Designing a minibinder against a Legionella conjugative transfer protein

The site on this Type-F conjugative transfer system protein from Legionella posed a problem of mixed chemistry. Aliphatic and aromatic side chains lay beside acidic and basic ones, so a binder had to cover greasy surface without stranding charges away from water. All structures and binding outcomes described here were predicted computationally, not measured.

Target sequence: MKRLFGAVISMSLCCTCSAKSLGVLGHTFPVKEKSLLVLISERVQMMQKDGQWEDLERRWKDKVSSRVLRPSPLNLMRAKQNETHYYLPEAIAYKDILNDKGEVIVSKGTRVNALSQLPSYSPVWLFINFDDPAQQRFAQRIIQKHPEVDVILTGGNVAEAEQQTNQPIYFDQEARITAKLKINHVPALVTRINDSLKIEELVIGENGHAL

Starting 63-residue minibinder: MARYSREDVRAHRELMKAKGITAQELLNAFYGPVDPVDDDDLDDDEAIERYMREAEIAYLVSF

This is the structural model for those sequences.
């Protein structure tokens, strides 16, 4: 079983007697990236303290009762010109955020950036309309170049896309992701630059090449 | 590197349950309505991978 080596490896790295030799290499200390799981918990706690979580919970109850078994297409059109913009994932803690032991994990007034807590995180997100054959071809090129890519549909059949690509395919239901990221045209490629997400809306040809 | 073990995801889900938040509620909060997911069914590797990828995206866009 894989019980284990994630946490144990972290302890082993911290306990190596070679810490002085890392200092000889001119300033390196082991840097531990917080688990995304911990960061999600902290973000939820921030939203609970701000009252944002209760608002989302109310919206959930109404929408869950309607159940969306077949995602409606978002109808995002193809980009007619290349466009680049950025999303800065930052929030300010308006109150002290405590863990379950009552310890402060985020002080009031702290600017929390999602990406600065994940220095090795390097996402590649591709938003496409799968009903467009040119975008299907573009996605295949991106998958070959970036096998780690998350493909997120704005239109088309998820099961068909999973069968064609042999990987999990996601869908941006109700435009929650694309609206937040201000994606107005597809294909759109999202990558990291520093502590921001870089969003590129790309013009493609019918053969699926970027222009 | 393995993204997430079943044990780590289970521990996270137990923490969220202690706060009164199901896996479905978490994903719905950030994504809107998604395919049904039950906390008790998150022991299939494919279900865990899907849940965690959606949670990664949700975390980033929650700000």
């Amino acid at each position: 079983m894989k019980r284990l080596f994630g946490a144990v490896i972290s302890m082993s790295l911290c306990c190596t007697c070679s810490a002085k030799s890392l200092g000889v290499l001119g300033h390196t200390f082991p840097v531990k990236e917080k688990s995304l799981l911990v960061l999600i918990s902290e973000r939820v706690q921030m939203m609970q303290k701000d009252g944002q979580w209760e608002d989302l919970e109310r919206r959930w109850k109404d929408k869950v009762s309607s159940r969306v078994l077949r995602p409606s297409p978002l109808n995002l059109m193809r980009a007619k010109q290349n466009e680049t913009h950025y999303y800065l994932p930052e929030a300010i803690a308006y109150k002290d955020i405590l863990n379950d032991k009552g310890e402060v994990i985020v002080s009031k007034g702290t600017r929390v950036n999602a990406l600065s807590q994940l220095p090795s995180y390097s996402p590649v997100w591709l938003f496409i309309n799968f009903d467009d054959p040119a975008q299907q071809r573009f996605a295949q090129r991106i998958i070959q170049k970036h096998p780690e890519v998350d493909v997120i549909l704005t239109g088309g059949n998820v099961a068909e896309a999973e069968q064609q690509t042999n990987q999990p395919i996601y869908f941006d239901q109700e435009a929650r992701i694309t609206a937040k990221l201000k994606i107005n045209h597809v294909p759109a490629l999202v990558t990291r630059i520093n502590d921001s997400l870089k969003i590129e809306e790309l013009v493609i040809g019918e053969n699926g090449h970027a222009l | 590197m393995a993204r997430y073990s079943r044990e780590d995801v289970r521990a996270h889900r137990e923490l969220m349950k202690a706060k009164g938040i199901t896996a479905q509620e978490l994903l719905n909060a950030f994504y809107g309505p998604v395919d049904p997911v039950d906390d008790d069914d998150l022991d299939d590797d494919e279900a865990i991978e899907r849940y965690m990828r959606e949670a990664e995206i949700a975390y980033l866009v929650s700000f």

Each trial mutated the baseline, the best design up to that point, and was compared with it.

Trial 1 changed E to Q at position 25 and F to K at position 63, and scored far below the baseline. Binder E25, in helix 2, had sat near the like-charged target E57, while the terminal F63 lay against target R43, P89, E90, A91, V112 and A114. The variant could not be placed reliably. Trading that ring for a charge probably cost more than relieving any repulsion could repay.

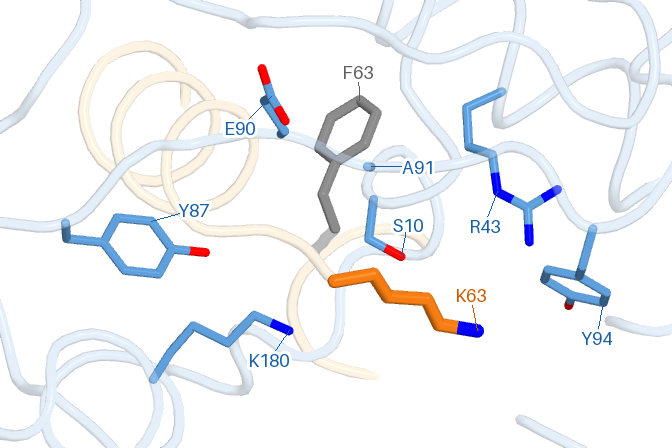
F63K near target R43, Y87, E90 and A91, with the old side chain gray, the new one orange and target residues blue. Here and below, any dashes link polar atoms that lie close in one sampled model; some don't hold up in repeat predictions, and the text doesn't count them.

Trial 2 combined E to F at position 25, Y to W at position 31 and Y to D at position 59. It underperformed badly in silico, with no dependable binding mode. Binder Y31, in helix 2, had touched target I177, and Y59, in helix 4, had nestled among target L36, L39, I40, R43 and A114. A short carboxylate in those mostly nonpolar surroundings was the likeliest culprit.

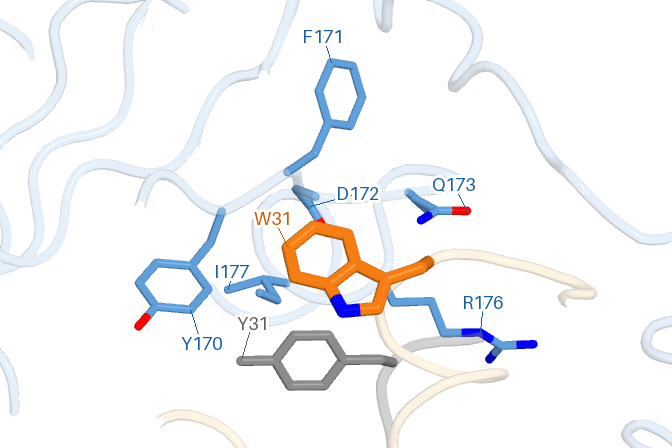
Y31W overlaid on the baseline pose, near target Q173, R176 and I177.

Trial 3, E to L at position 56 with Y to E at position 59, was computed to be highly unfavorable. Binder E56, in helix 4, had rested on target L36 near the acidic D150, so leucine was chemically reasonable there. But an acid again replaced Y59, and again no convincing complex emerged, suggesting that this position tolerated negative charge poorly.

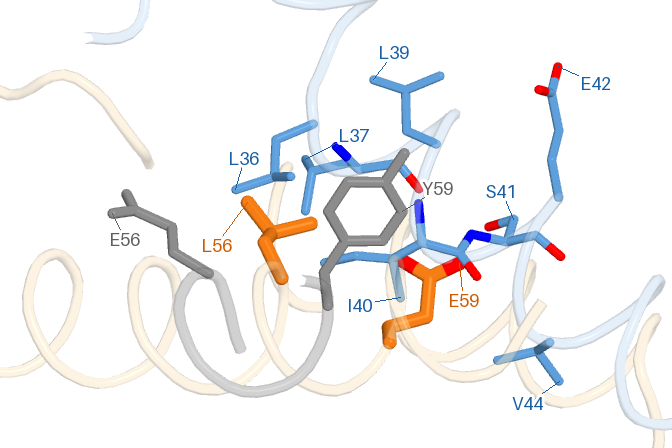
Y59E and E56L overlaid on the baseline pose, near target L36, L39 and I40.

Trial 4 introduced H to F at position 12, D to P at position 35 and I to F at position 48. It scored above the baseline and replaced it. The binder shifted, with F12 in helix 1 keeping the histidine's contact with target L37 but losing I40. Loop residue P35 grazed target R67 and R176 as well as Q173, which the aspartate had brushed, and position 48 in helix 4 still made no lasting contact. A greasier ring or a stiffer loop may have helped, but the effects could not be separated.

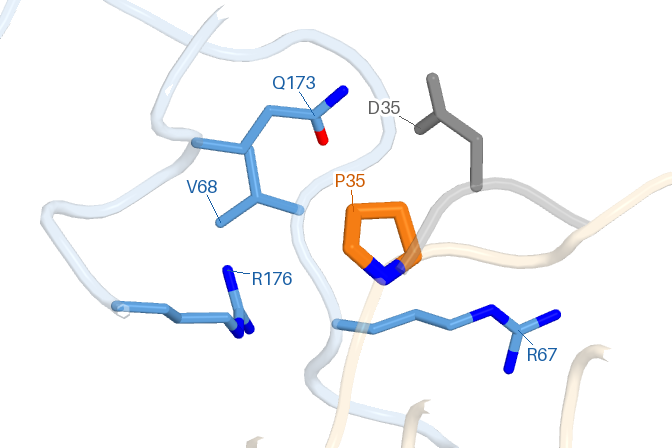
D35P near target R67, Q173 and R176, with the old binder overlaid on the new pose.

Trial 5 changed V to I at position 37 and A to L at position 55, giving a design expected to be a stronger binder. Both mutations were kept. Loop position 37 stayed clear of the target, but in helix 4, where alanine had scarcely reached target I40, leucine packed against it. Filling that gap with hydrocarbon was the simplest explanation.

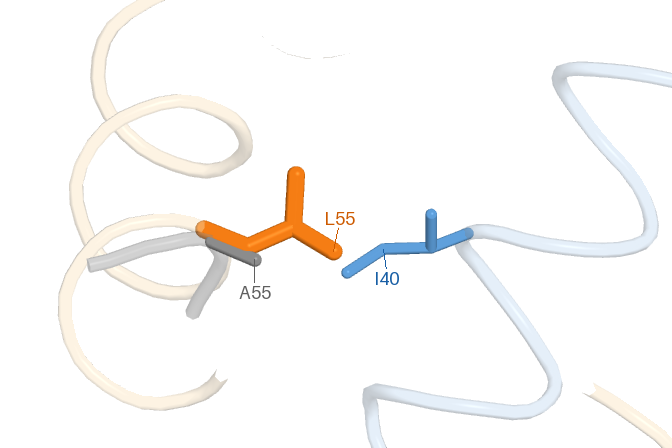
A55L beside target I40.

Trial 6 made K to F at position 19, A to R at position 29 and F to L at position 63, and scored far below the baseline. Binder K19, in helix 1, had only skimmed target Q45 and Q48, whereas A29, in helix 2, lay on target W53. In this baseline F63 packed against target V8, P89, E90 and A114. With no trustworthy model of the variant, crowding by arginine and loss of the terminal ring both remained plausible causes.

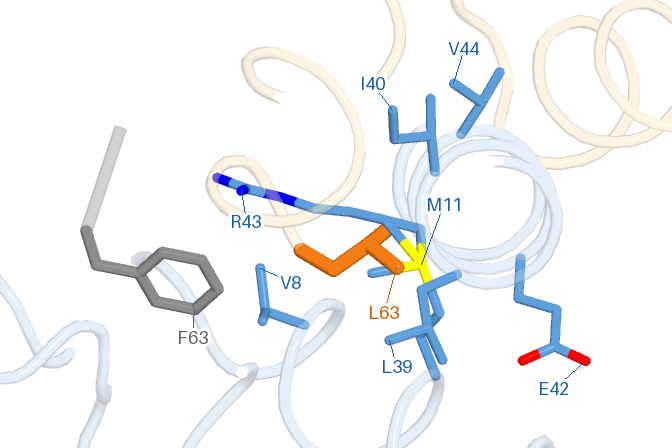
F63L overlaid on the baseline pose, near target V8, L39, I40 and R43.

In trial 7, P to E at position 35, F to I at position 48 and L to A at position 55 were computed to be strongly unfavorable. The binder moved, and alanine once more barely reached target I40. Proline had packed on target S66 and R67, while glutamate only brushed S65 and S66, and position 48 remained out of contact. This fitted a packing role for binder L55 and P35 without isolating either.

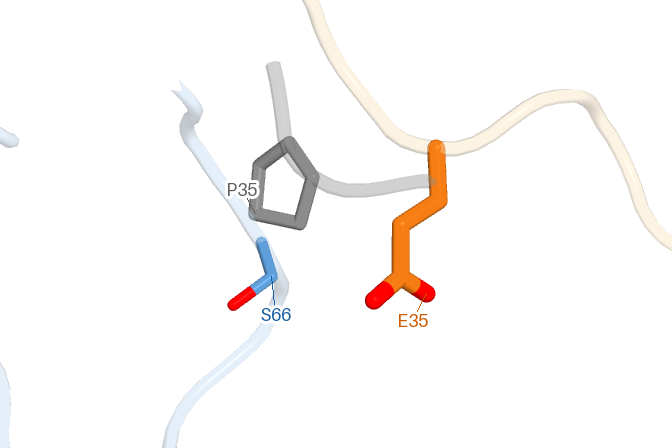
P35E beside target S66, with the old binder overlaid on the new pose.

Trial 8 paired E to K at position 25 with E to D at position 56 and underperformed by a wide margin in silico. Lysine removed the like-charge pairing with target E57 but hardly touched it. The shorter aspartate stayed on target L36 yet lost glutamate's hydrogen bond to target Y121, and the pose changed. Reach may have mattered at position 56, since the charge there was unchanged.

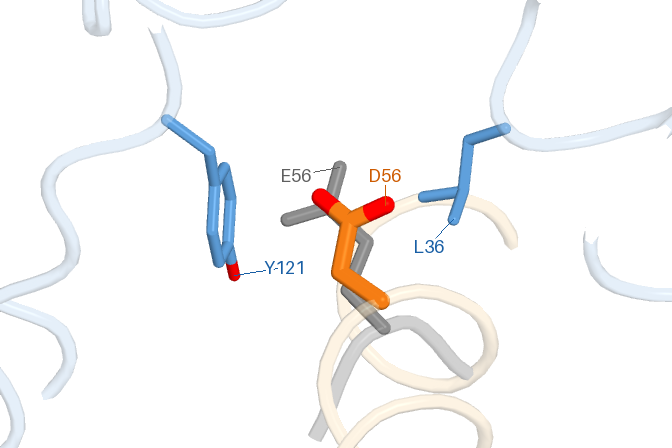
E56D near target L36 and Y121.

Trial 9, A to S at position 2 and F to L at position 30, outperformed the baseline in silico and was carried forward. Position 2, in the N-terminal loop, made no steady contact either way. In helix 2, phenylalanine had packed on target I40 and R43, whereas leucine only grazed V44 and M47. The binder resettled, bringing its L26 onto target I40, its E56 into packing contact with target Y121 in place of the hydrogen bond, and its Y59 into a hydrogen bond with target Q117. The smaller side chain may have let its neighbors seat better.

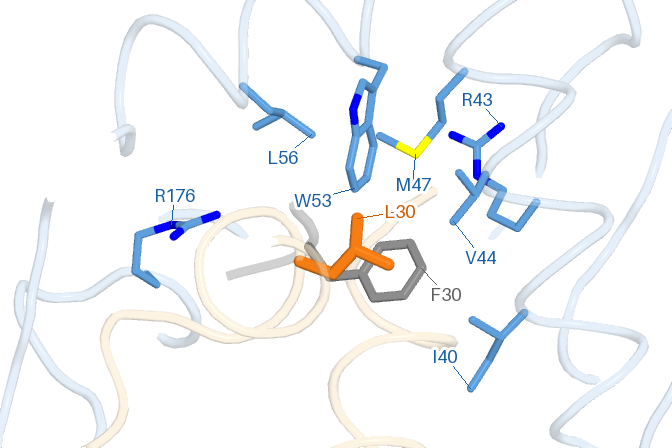
F30L near target I40, R43, V44 and M47.

Trial 10 brought F to L at position 12, E to Q at position 49 and M to V at position 52, and was expected to be a much weaker binder. Locally little changed: position 12 still packed on target L37, while in helix 4 position 52 still grazed target L36 and Q49 newly brushed target Y170. The pose shifted, however, breaking hydrogen bonds from binder R53 to the target E148 backbone and from binder Y59 to target Q117. The local contacts did not explain that movement.

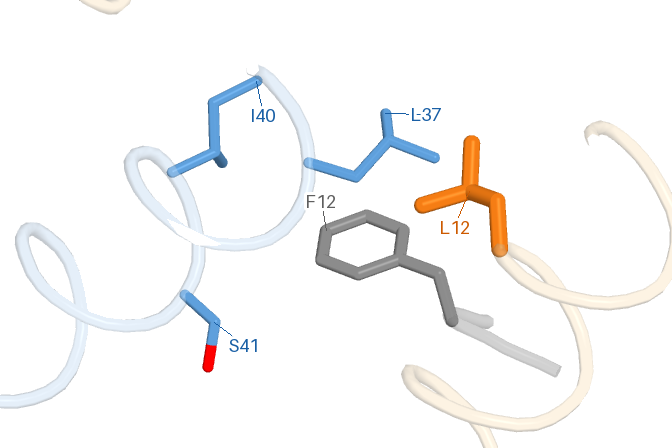
F12L near target L37, I40 and S41.

Trial 11 changed N to D at position 28 and F to L at position 63, and scored far below the baseline. Position 28, in helix 2, barely met target W60 in either form. F63 had spanned target R43, P89, E90, A91, V112 and A114, but leucine retained only A114, and in the shifted pose binder L60 lost target P89. Hydrophobicity alone seemed insufficient here, with leucine lacking the ring's broad face.

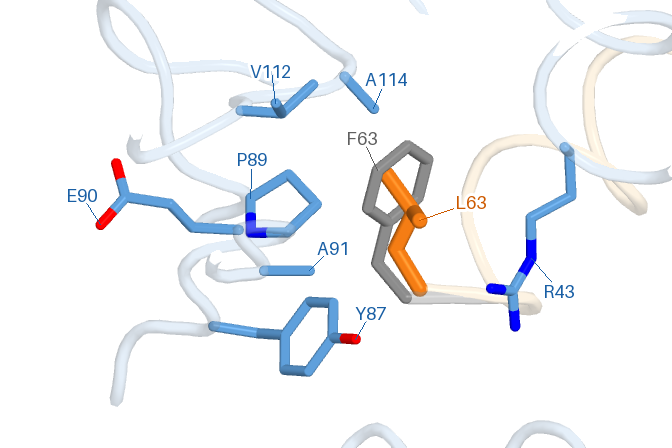
F63L among target R43, P89, E90, A91, V112 and A114.

Trial 12 combined K to M at position 19, Y to F at position 59 and F to L at position 63. The set was computed to be very unfavorable and yielded no reliable pose. Binder K19 had no steady contact to lose, but phenylalanine at position 59 lacked the hydroxyl available for bonding to target Q117. Because the ring at position 63 went too, the hydroxyl's own worth remained unknown.

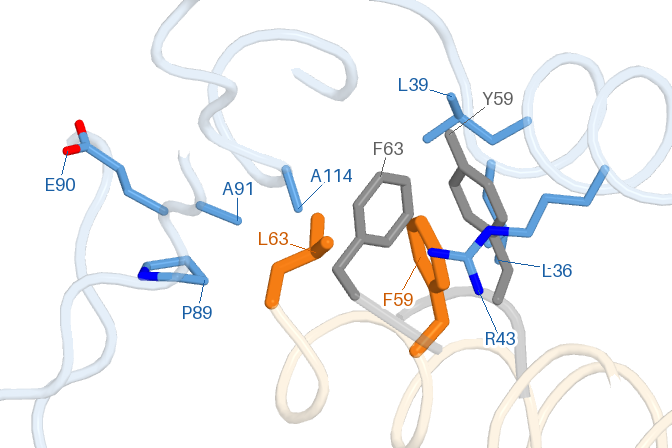
F63L and Y59F near target L39, R43, P89 and A114.

Trial 13 made M to F at position 1, E to N at position 25 and A to R at position 29, and underperformed severely in silico. The binder's previously free N-terminal residue now met target L36, L118 and Y121. Position 25, also free before, reached target E57, and R29 packed on target W53, which alanine had only grazed. These added contacts did not explain the loss, though the accompanying shift may have seated the binder less well.

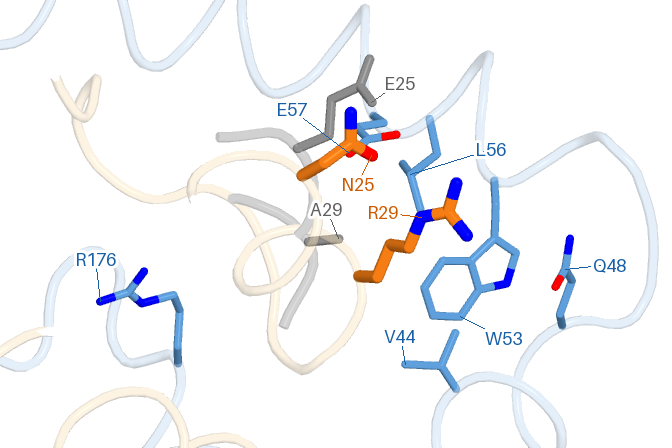
A29R and E25N near target W53, L56 and E57.

Trial 14, R to Q at position 3 with D to I at position 8, was expected to be a far weaker binder. Neither the N-terminal loop arginine nor the helix 1 aspartate had steadily touched the target, yet the variant found no credible placement. Interface contacts offered no explanation; the two charges may have supported the binder's own fold.

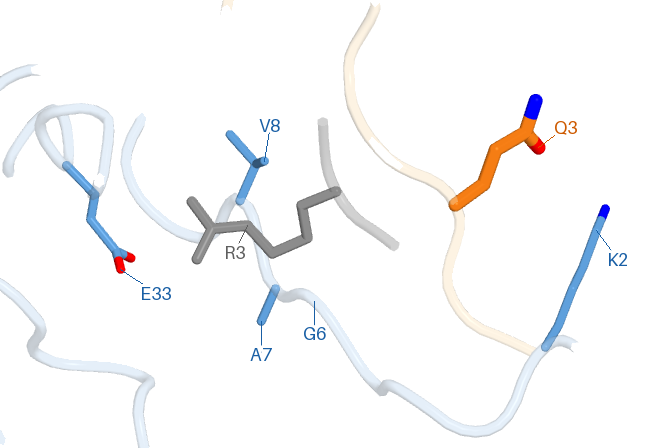
R3Q overlaid on the baseline pose, near target K2, V8 and E33.

Trial 15 changed F to E at position 12 and E to Y at position 25, and scored below the baseline. Position 12 exchanged packing on target L37 for a hydrogen bond to target S35, while Y25 gained contacts with target V44, W53 and L56. The binder shifted and its Y59 lost the bond to target Q117. The new contacts apparently failed to cover these losses.

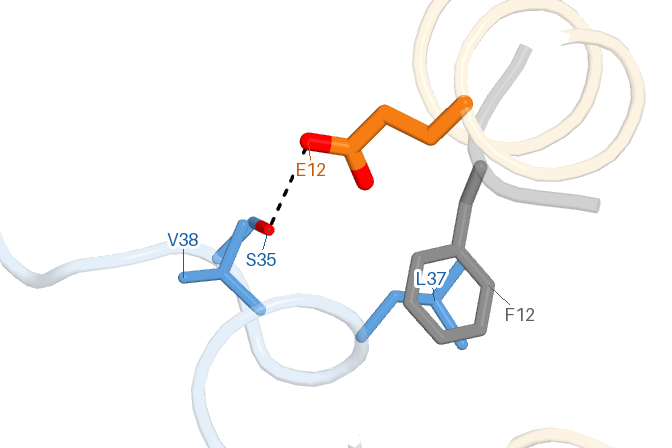
F12E near target S35, L37 and V38, with the old binder overlaid on the new pose.

Trial 16 paired E to Q at position 46 with L to S at position 60, both in helix 4, and was computed to be highly unfavorable. Binder E46 had no lasting contact, but L60 had filled a pocket lined by target P89, A114, L115, Y121 and W125. No dependable complex was found, most likely because small, polar serine could not fill that pocket.

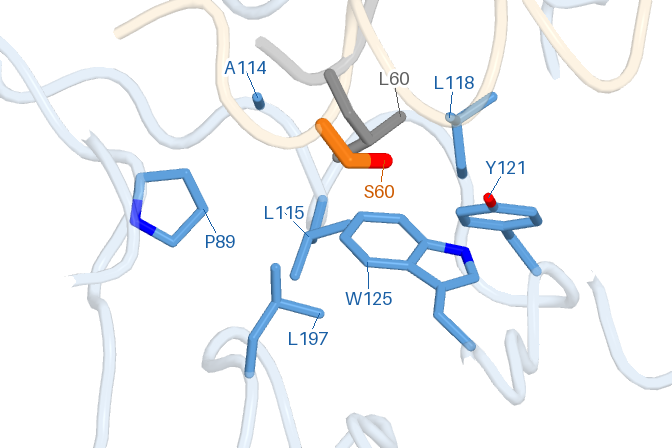
L60S near target P89, A114, L115, Y121 and W125.

The best design overall came from trial 9 and carried A2S, H12F, F30L, D35P, V37I, I48F and A55L. It scored far above the starting design, with a confidently predicted interface.

Final sequence: MSRYSREDVRAFRELMKAKGITAQELLNALYGPVPPIDDDDLDDDEAFERYMRELEIAYLVSF

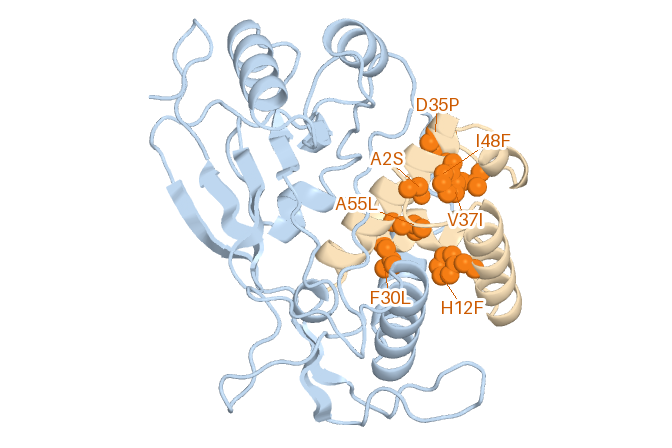
The final complex, with the target pale blue, the binder pale orange and side chains that differ from the start as orange spheres.

For this target, the predictions favor an interface built on the binder's helix 4 and C-terminus: tyrosine at position 59 near target L39, I40 and Q117, leucine at 60 in the pocket by target Y121 and W125, and an aromatic ring at 63 across target P89 to A91. Leucine at 55 covers target I40, and glutamate at 56 reaches target Y121. Phenylalanine at 12, the smaller leucine at 30 and proline at 35 are also favored, though no mutation was tested alone. The model adds support that went untested, with binder I57 and V61 on target W125, binder S62 hydrogen bonded to target R43, and binder R50 and R53 forming salt bridges with target E162 and D150, respectively.

The predictions argue against acids at position 59, a small polar residue at 60, and lysine or leucine at 63. They also caution against assuming that extra contacts help, or that charged residues away from the interface can be freely replaced.